The surface this antibody Fv covers spans helices, strands and short loops of its target, a bacterial DUF4258 domain-containing protein. Every structure and outcome here is a computational prediction, and none comes from an assay.

Target: MPILSLKSARSKIREILQGGHSTVFPTVHCKERMIERNVQMDDLLHLLFWGTVEHGQELDDKAQNIFRVTGGDIEGEPLIVVVQIVIEDNRLNCISVF

Starting binder: VH: QVQLQESGPGLVKPSETLSLTCAVSGYSISPLPIVGWIRQPPGKGLEWIGSIFLGRSSYYNPSLKSRVTISVDTSKNQFSLKLSSVTAADTAVYYCAGLNAGDGFSFNWGQGTLVTVSS VL: QSVLTQPPSVSAAPGQKVTISCSGSSSNIRYYPVSWYQQLPGTAPKRLIYDNNERDSGIPDRFSGSKSGTSATLGITGLQTGDEADYYCGTYQSFYSQVFGGGTKLEIK

Modelled complex:
């Protein structure tokens, strides 16, 4: 599985998002965090499309193509998503929001 | 290559509705992330009119919102602009624009069409 | 009245460099990617830079972009007479609205 640079990750996320909601898969944990933070799927899509991609914080995140995307929700409130890019499945696994 | 082509009347009378269509070719409008309209009065800067994001939500410049509607017709691969109650201040070159999901997400502009508001 | 503030004009000699500033706010530049557009006389705007610092396809590396806090900068080196144009910055705001700077006229002397 190729390891993505930040530039490639930014581009790949936007490419995958063209499939809309069907390409974005929040984990059970992510859904719970979204409820706690009052984050809707549209806020998540907005952040994934416009946000700044940074490397993940855990030691093995790079090998798994796990990134932080930082920016704002639709209303402009700060939002961060931890996302795994699964190239072979053309999908985004959203692990958590902050 | 995505190509965008504006069409519509070049002359509109005051108080009437300006109506433009953007035909998209070389790409399906349905998966385009953003489509929208921008205008430029002669000798002046760019003014965003409105956009549709991810085929879902319409957003309009607050200064125009009461008079503007943007709609999408996916079956014709087109989107449109209607601006009601026009005055001479609405004379401008009107551009349709959209993000291309191709290499680098290049933002494609139409060639622009001048709309003059005059009696 | 532009939401983003640019100098009305800048000038420089051929071969020199210039920077064009774009001042915004935490409602726009801080959270949203900045793009830069070149408009040659009588033509539609052409995107030079997207995602703050990424050159569009076919744009030479003498064009560069950067962002710090609520401000963005377009840099142009090795100035050529063909670079004489209006330059606009643009970005998004909290509600998906696009905003543009008022434009900067680059004059090559």

Numbering runs sequentially along each chain. Binder residues are marked heavy-chain or light-chain, and unmarked residues belong to the target. Each mutant is compared with its parent, the best design so far.

## Mutant 1

Consider P to I at heavy-chain position 33, in CDR-H1. Relative to the parent, predicted affinity is lowered. Neither design has a reliably placed binding pose, so contacts cannot say why.

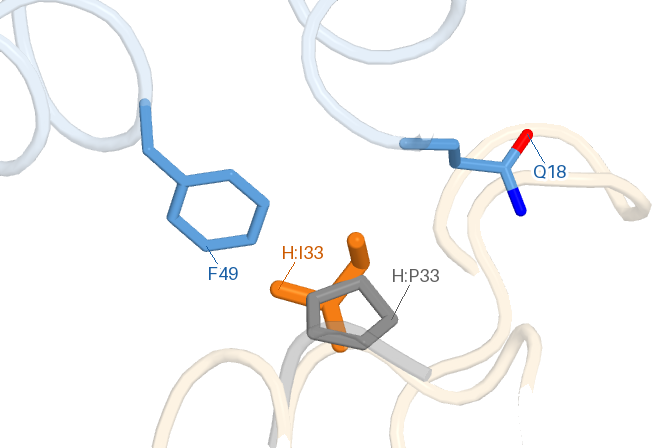
Heavy-chain P to I at 33 near Q18 and F49, with the old side chain gray, the new one orange and target residues blue. Here and below, any dashes link polar atoms that lie close in one sampled model; the text counts only contacts that most of the models share.

## Mutant 2

With A to K at heavy-chain position 101, in CDR-H3, the mutant looks like a better binder in the model. A credible pose appears, but the lysine only grazes Q18, which hardly explains the gain. This becomes the parent.

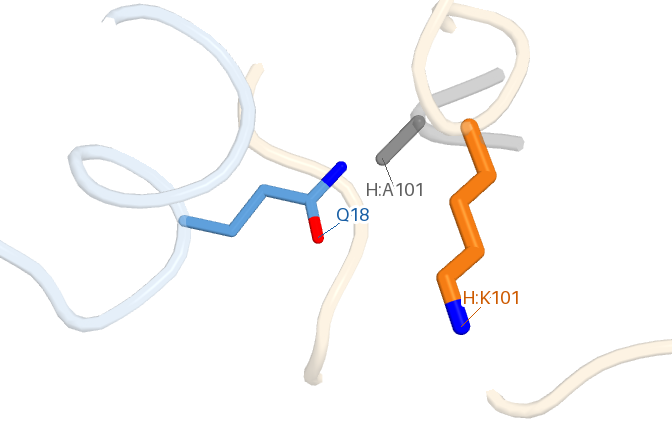
Heavy-chain A to K at 101, with Q18.

## Mutant 3

The mutant pairing Y to E at light-chain position 32 with S to D at light-chain position 94 is predicted to bind far less strongly. In CDR-L1, the tyrosine lay against W50 and hydrogen-bonded to the G72 backbone. In CDR-L3, the serine brushed D73, I74 and G76. The pose is now uncertain. Losing the ring or adding acids near D73 could be responsible, but the swaps cannot be separated.

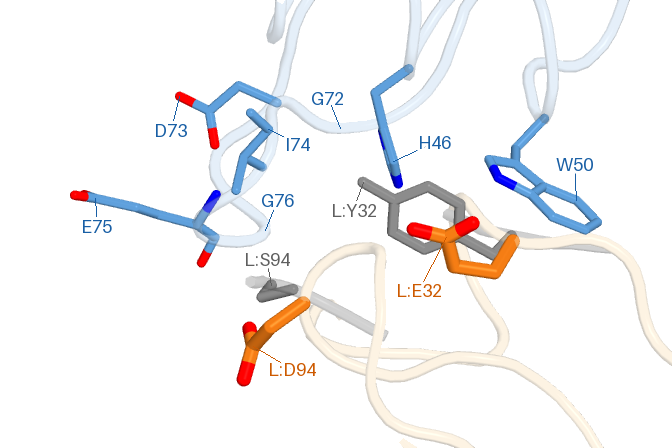
Light-chain Y to E at 32 and S to D at 94, with W50, G72 and D73.

## Mutant 4

With L to V at heavy-chain position 54, in CDR-H2, the binder loses predicted affinity. The leucine rested on L45, and the mutant has no dependable pose. Valine is also hydrophobic, but may be too short to reach this helix.

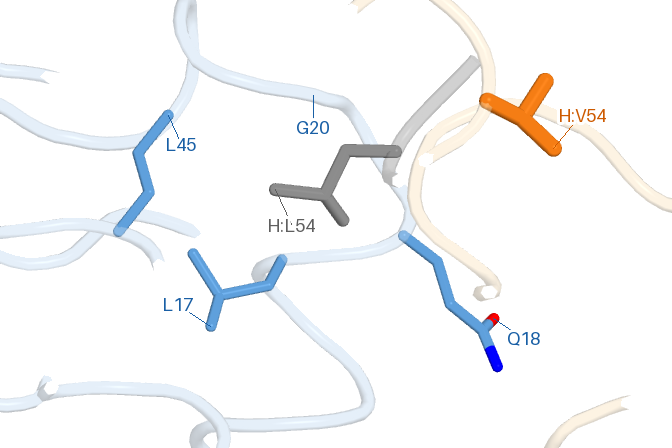
Heavy-chain L to V at 54, overlaid on the parent's pose, with L17 and L45.

## Mutant 5

Swapping R to I at heavy-chain position 56, in CDR-H2, is expected to leave the binder less able to bind. The arginine lay against H21, hydrogen-bonded to it and formed a salt bridge with D42. With isoleucine the pose is unresolved, perhaps because a greasy side chain suits this polar spot poorly.

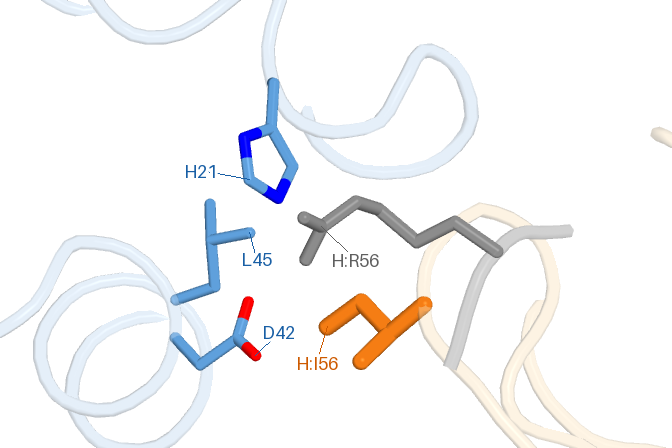
Heavy-chain R to I at 56, with H21 and D42.

## Mutant 6

Following P to I at heavy-chain position 33, now in the lysine-bearing parent, the binder is predicted to bind less tightly. This time the proline has a visible partner, F49, while the mutant cannot be placed reliably. Proline's rigid ring may shape the loop for that contact.

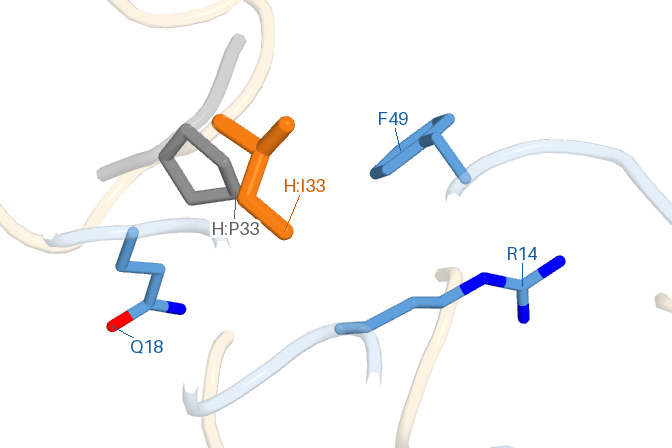
Heavy-chain P to I at 33, with R14, Q18 and F49.

## Mutant 7

Consider Y to R at light-chain position 92, in CDR-L3. Predicted affinity is raised greatly. The tyrosine pressed on H46 and W50, whereas the arginine keeps only W50. Elsewhere, heavy-chain L32 gains Q18 and G20, heavy-chain R56 gains L45, and light-chain Y96 leaves I74. Arginine can lie favorably against a tryptophan ring, though the benefit may instead come from this wider resettling. This becomes the parent.

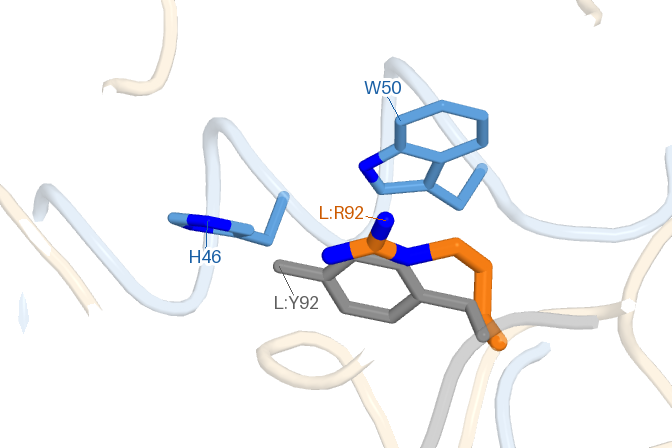
Light-chain Y to R at 92, with H46 and W50.

## Mutant 8

With F to Y at heavy-chain position 53 and F to N at light-chain position 95, the mutant looks like a far worse binder in the model. The heavy-chain phenylalanine covered L45, H46, F49 and W50, and the light-chain one met D43, H46, L47 and L79. No trustworthy pose remains. Both swaps bring polar groups to a largely hydrophobic patch, and either could be costly.

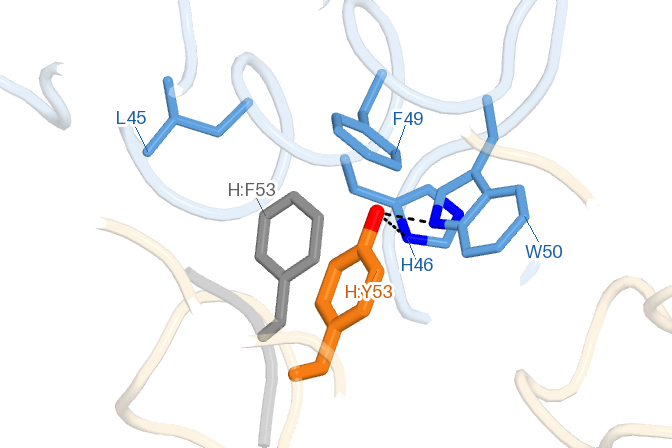
Heavy-chain F to Y at 53, with L45, H46, F49 and W50.

## Mutant 9

The mutant combining L to I at heavy-chain position 32 with P to Y at light-chain position 33 probably binds more strongly, by prediction. The leucine touched Q18 and G20, but the isoleucine has no lasting partner. In CDR-L1, where proline met W50, tyrosine reaches R10, G51 and T52 and hydrogen-bonds to the V53 backbone.

Light-chain D51 also gains a salt bridge with R10 and heavy-chain I34 gains W50, though light-chain S27 loses its hydrogen bonds to D73 and G76. The tyrosine's reach is a tempting explanation, but neither swap is tested alone. Both pass into the new parent.

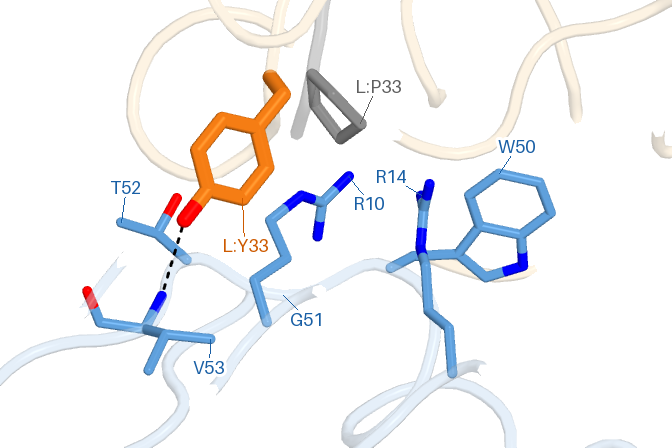
Light-chain P to Y at 33, with R10, G51, T52 and V53.

## Mutant 10

With Y to R at light-chain position 31, in CDR-L1, the binder loses much predicted affinity. The tyrosine spread over T70, G71, G72 and P78, with its backbone hydrogen-bonded to T52. The arginine merely skims E75, and the binder shifts, pulling heavy-chain I34 off F49 and W50. Glycines leave backbone exposed, which a flat ring probably covers better than a flexible, charged chain.

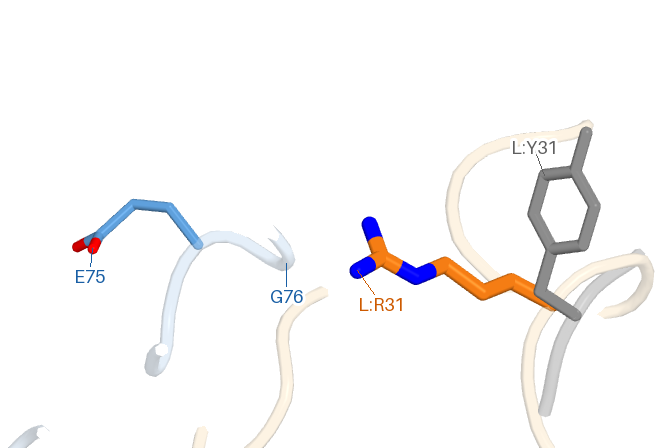
Light-chain Y to R at 31, the parent overlaid on the new pose, with E75 and G76.

## Mutant 11

Swapping F to L at heavy-chain position 105 and Y to R at light-chain position 33 is expected to leave the binder far less able to bind. The CDR-H3 phenylalanine sat against R14 and W50, and the tyrosine spanned R10 and G51 to V53. The pose becomes unreliable. Either lost ring might matter, as might a positive charge beside R10.

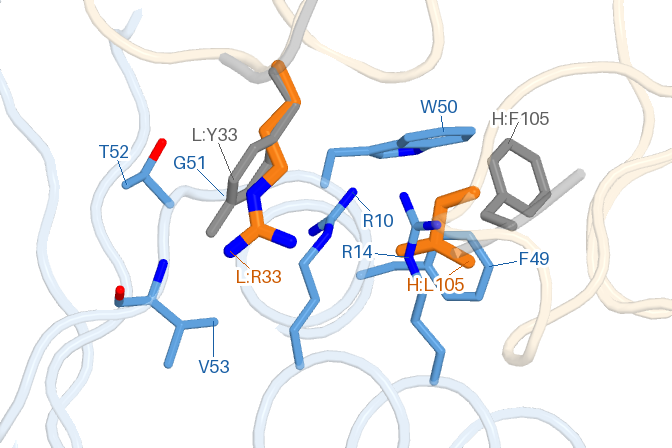
Heavy-chain F to L at 105 and light-chain Y to R at 33, overlaid on the parent's pose, with R10, R14 and W50.

## Mutant 12

Following R to E at heavy-chain position 56, the binder is predicted to bind about as tightly as the parent. The H21 hydrogen bond and D42 salt bridge disappear, and glutamate only brushes H21. Light-chain S27 regains its bonds to D73 and G76, possibly compensating. The salt bridge therefore seems dispensable here. Polarity may matter more than charge, though isoleucine was tried in an earlier parent. The arginine stays.

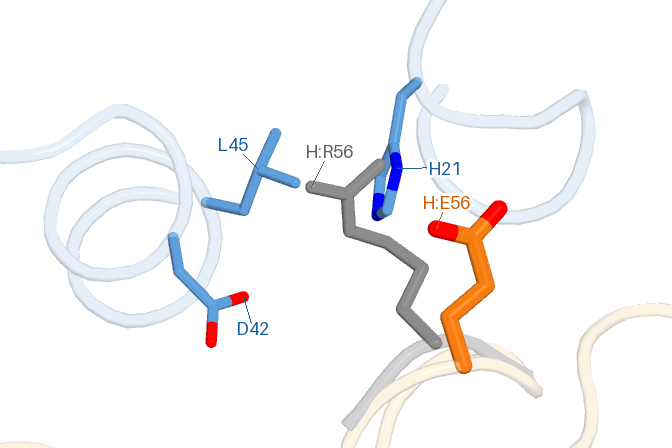
Heavy-chain R to E at 56, with H21 and D42.

## Mutant 13

Consider I to L at heavy-chain position 34 together with D to Q at light-chain position 51. Predicted affinity is lowered sharply. The isoleucine fitted against F49 and W50, while the CDR-L2 aspartate formed a salt bridge with R10. The mutant has no convincing pose. Altered branching, lost charge or both could account for this.

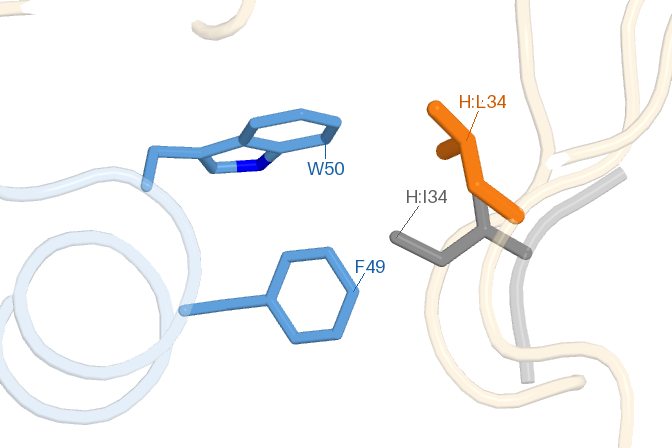
Heavy-chain I to L at 34, with F49 and W50.

## Mutant 14

With Y to V at light-chain position 31 and R to A at light-chain position 92, the mutant looks like a far worse binder in the model. Valine keeps backbone bonding to T52 and contact with T70 and G71, but misses G72 and P78. Alanine still touches W50, as arginine did, while light-chain F95 loses H46. Reduced coverage by the valine would fit mutant 10, but the alanine may also contribute.

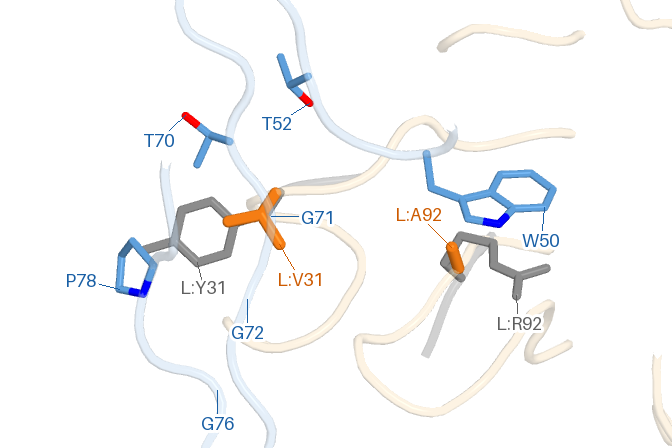
Light-chain Y to V at 31 and R to A at 92, with W50, T52, G72 and P78.

## Mutant 15

The mutant with G to N at heavy-chain position 104, in CDR-H3, is predicted to bind about as strongly. Glycine scarcely met R14, whereas asparagine hydrogen-bonds to S11. Heavy-chain I34 loses W50, which may offset that bond. The parent stays.

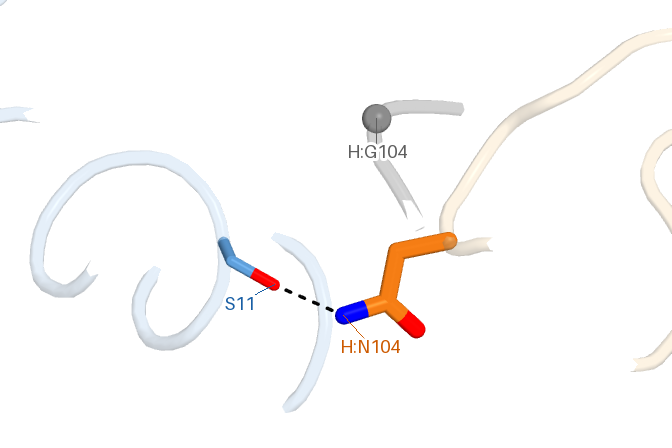
Heavy-chain G to N at 104, the parent overlaid on the new pose, with S11.

## Mutant 16

With E to D at light-chain position 54, in CDR-L2, the binder roughly keeps its predicted affinity. Glutamate paired with K7, and aspartate pairs with both K7 and R10. The added salt bridge may be worth little because water competes for such charges. The glutamate is retained.

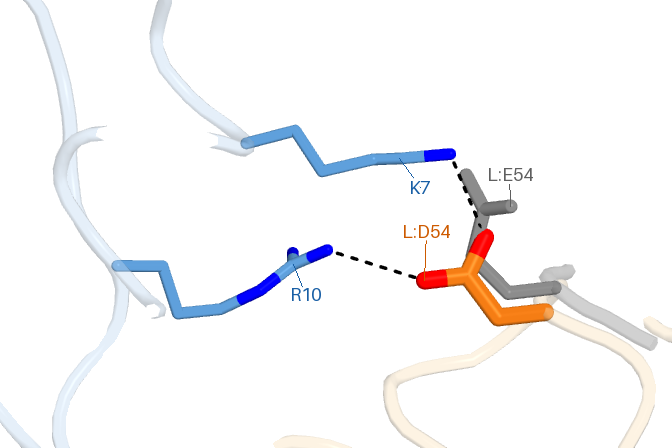
Light-chain E to D at 54, with K7 and R10.

## Mutant 17

Swapping F to S at heavy-chain position 53, in CDR-H2, is expected to leave the binder less able to bind. The ring's packing against L45, H46 and F49 gives way to a hydrogen bond with H46. Heavy-chain L54 picks up L45 and H46, but apparently cannot replace the ring's hydrophobic surface.

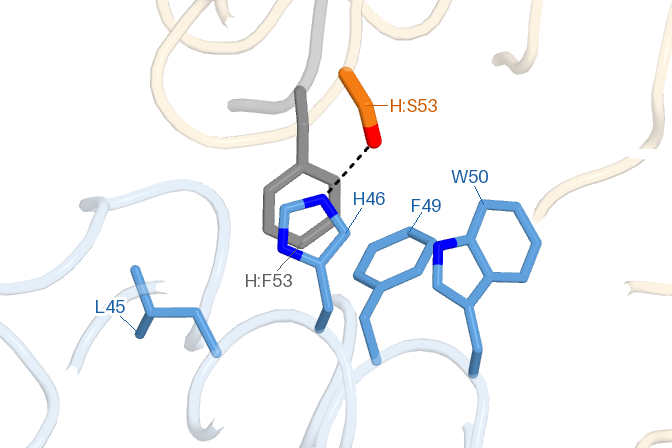
Heavy-chain F to S at 53, with L45, H46 and F49.

## Mutant 18

Following S to A at light-chain position 26, in CDR-L1, the binder is predicted to bind about as tightly. Serine rested on G76, and alanine lightly touches G72 and G76, suggesting that the hydroxyl adds little. The parent is unchanged.

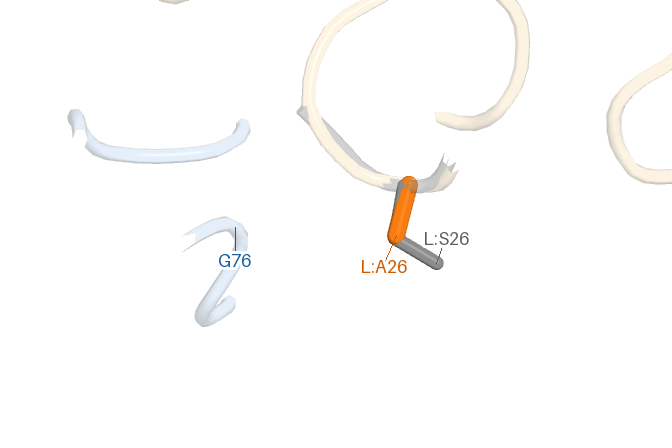
Light-chain S to A at 26, with G76.

## What the target favors

The best design is mutant 9, which has a confidently modelled interface and is predicted to bind far better than the start. It carries heavy-chain I32 and K101 and light-chain Y33 and R92.

Final binder: VH: QVQLQESGPGLVKPSETLSLTCAVSGYSISPIPIVGWIRQPPGKGLEWIGSIFLGRSSYYNPSLKSRVTISVDTSKNQFSLKLSSVTAADTAVYYCAGLNKGDGFSFNWGQGTLVTVSS VL: QSVLTQPPSVSAAPGQKVTISCSGSSSNIRYYYVSWYQQLPGTAPKRLIYDNNERDSGIPDRFSGSKSGTSATLGITGLQTGDEADYYCGTRQSFYSQVFGGGTKLEIK

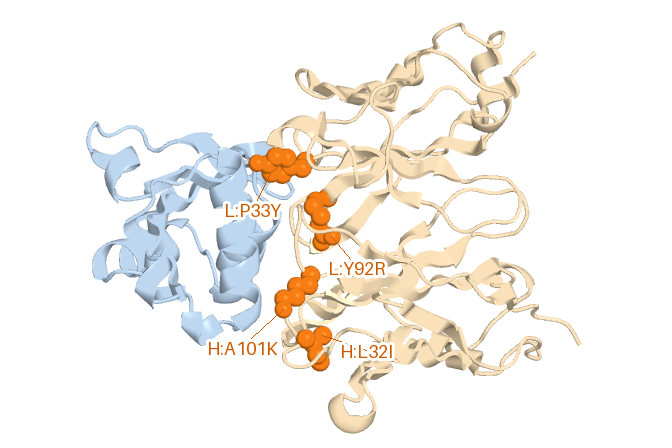
The final complex, with the target pale blue, the binder pale orange and side chains that differ from the start as orange spheres.

The predictions favor hydrophobic and aromatic cover over the helix bearing L45, H46, F49 and W50, supplied by heavy-chain I34, F53, L54 and F105 and light-chain F95. Beside W50, arginine is preferred to tyrosine at light-chain 92. Along G51 to V53 and T70 to G72, they favor tyrosines at light-chain 31, 32 and 33, combining flat packing with hydrogen bonds involving backbone. Acids at light-chain 51 and 54 complement R10 and K7. Several of these preferences rest on paired swaps, and so remain tentative.

The predictions argue against shrinking heavy-chain 53 or 54, placing isoleucine at heavy-chain 33 or 56, and replacing the CDR-L1 tyrosines with charged residues. Heavy-chain 104 and light-chain 26 tolerate the swaps tried, and heavy-chain 56 accepts either charge. Overall, they favor preserving the broad ring contacts over adding another hydrogen bond or salt bridge.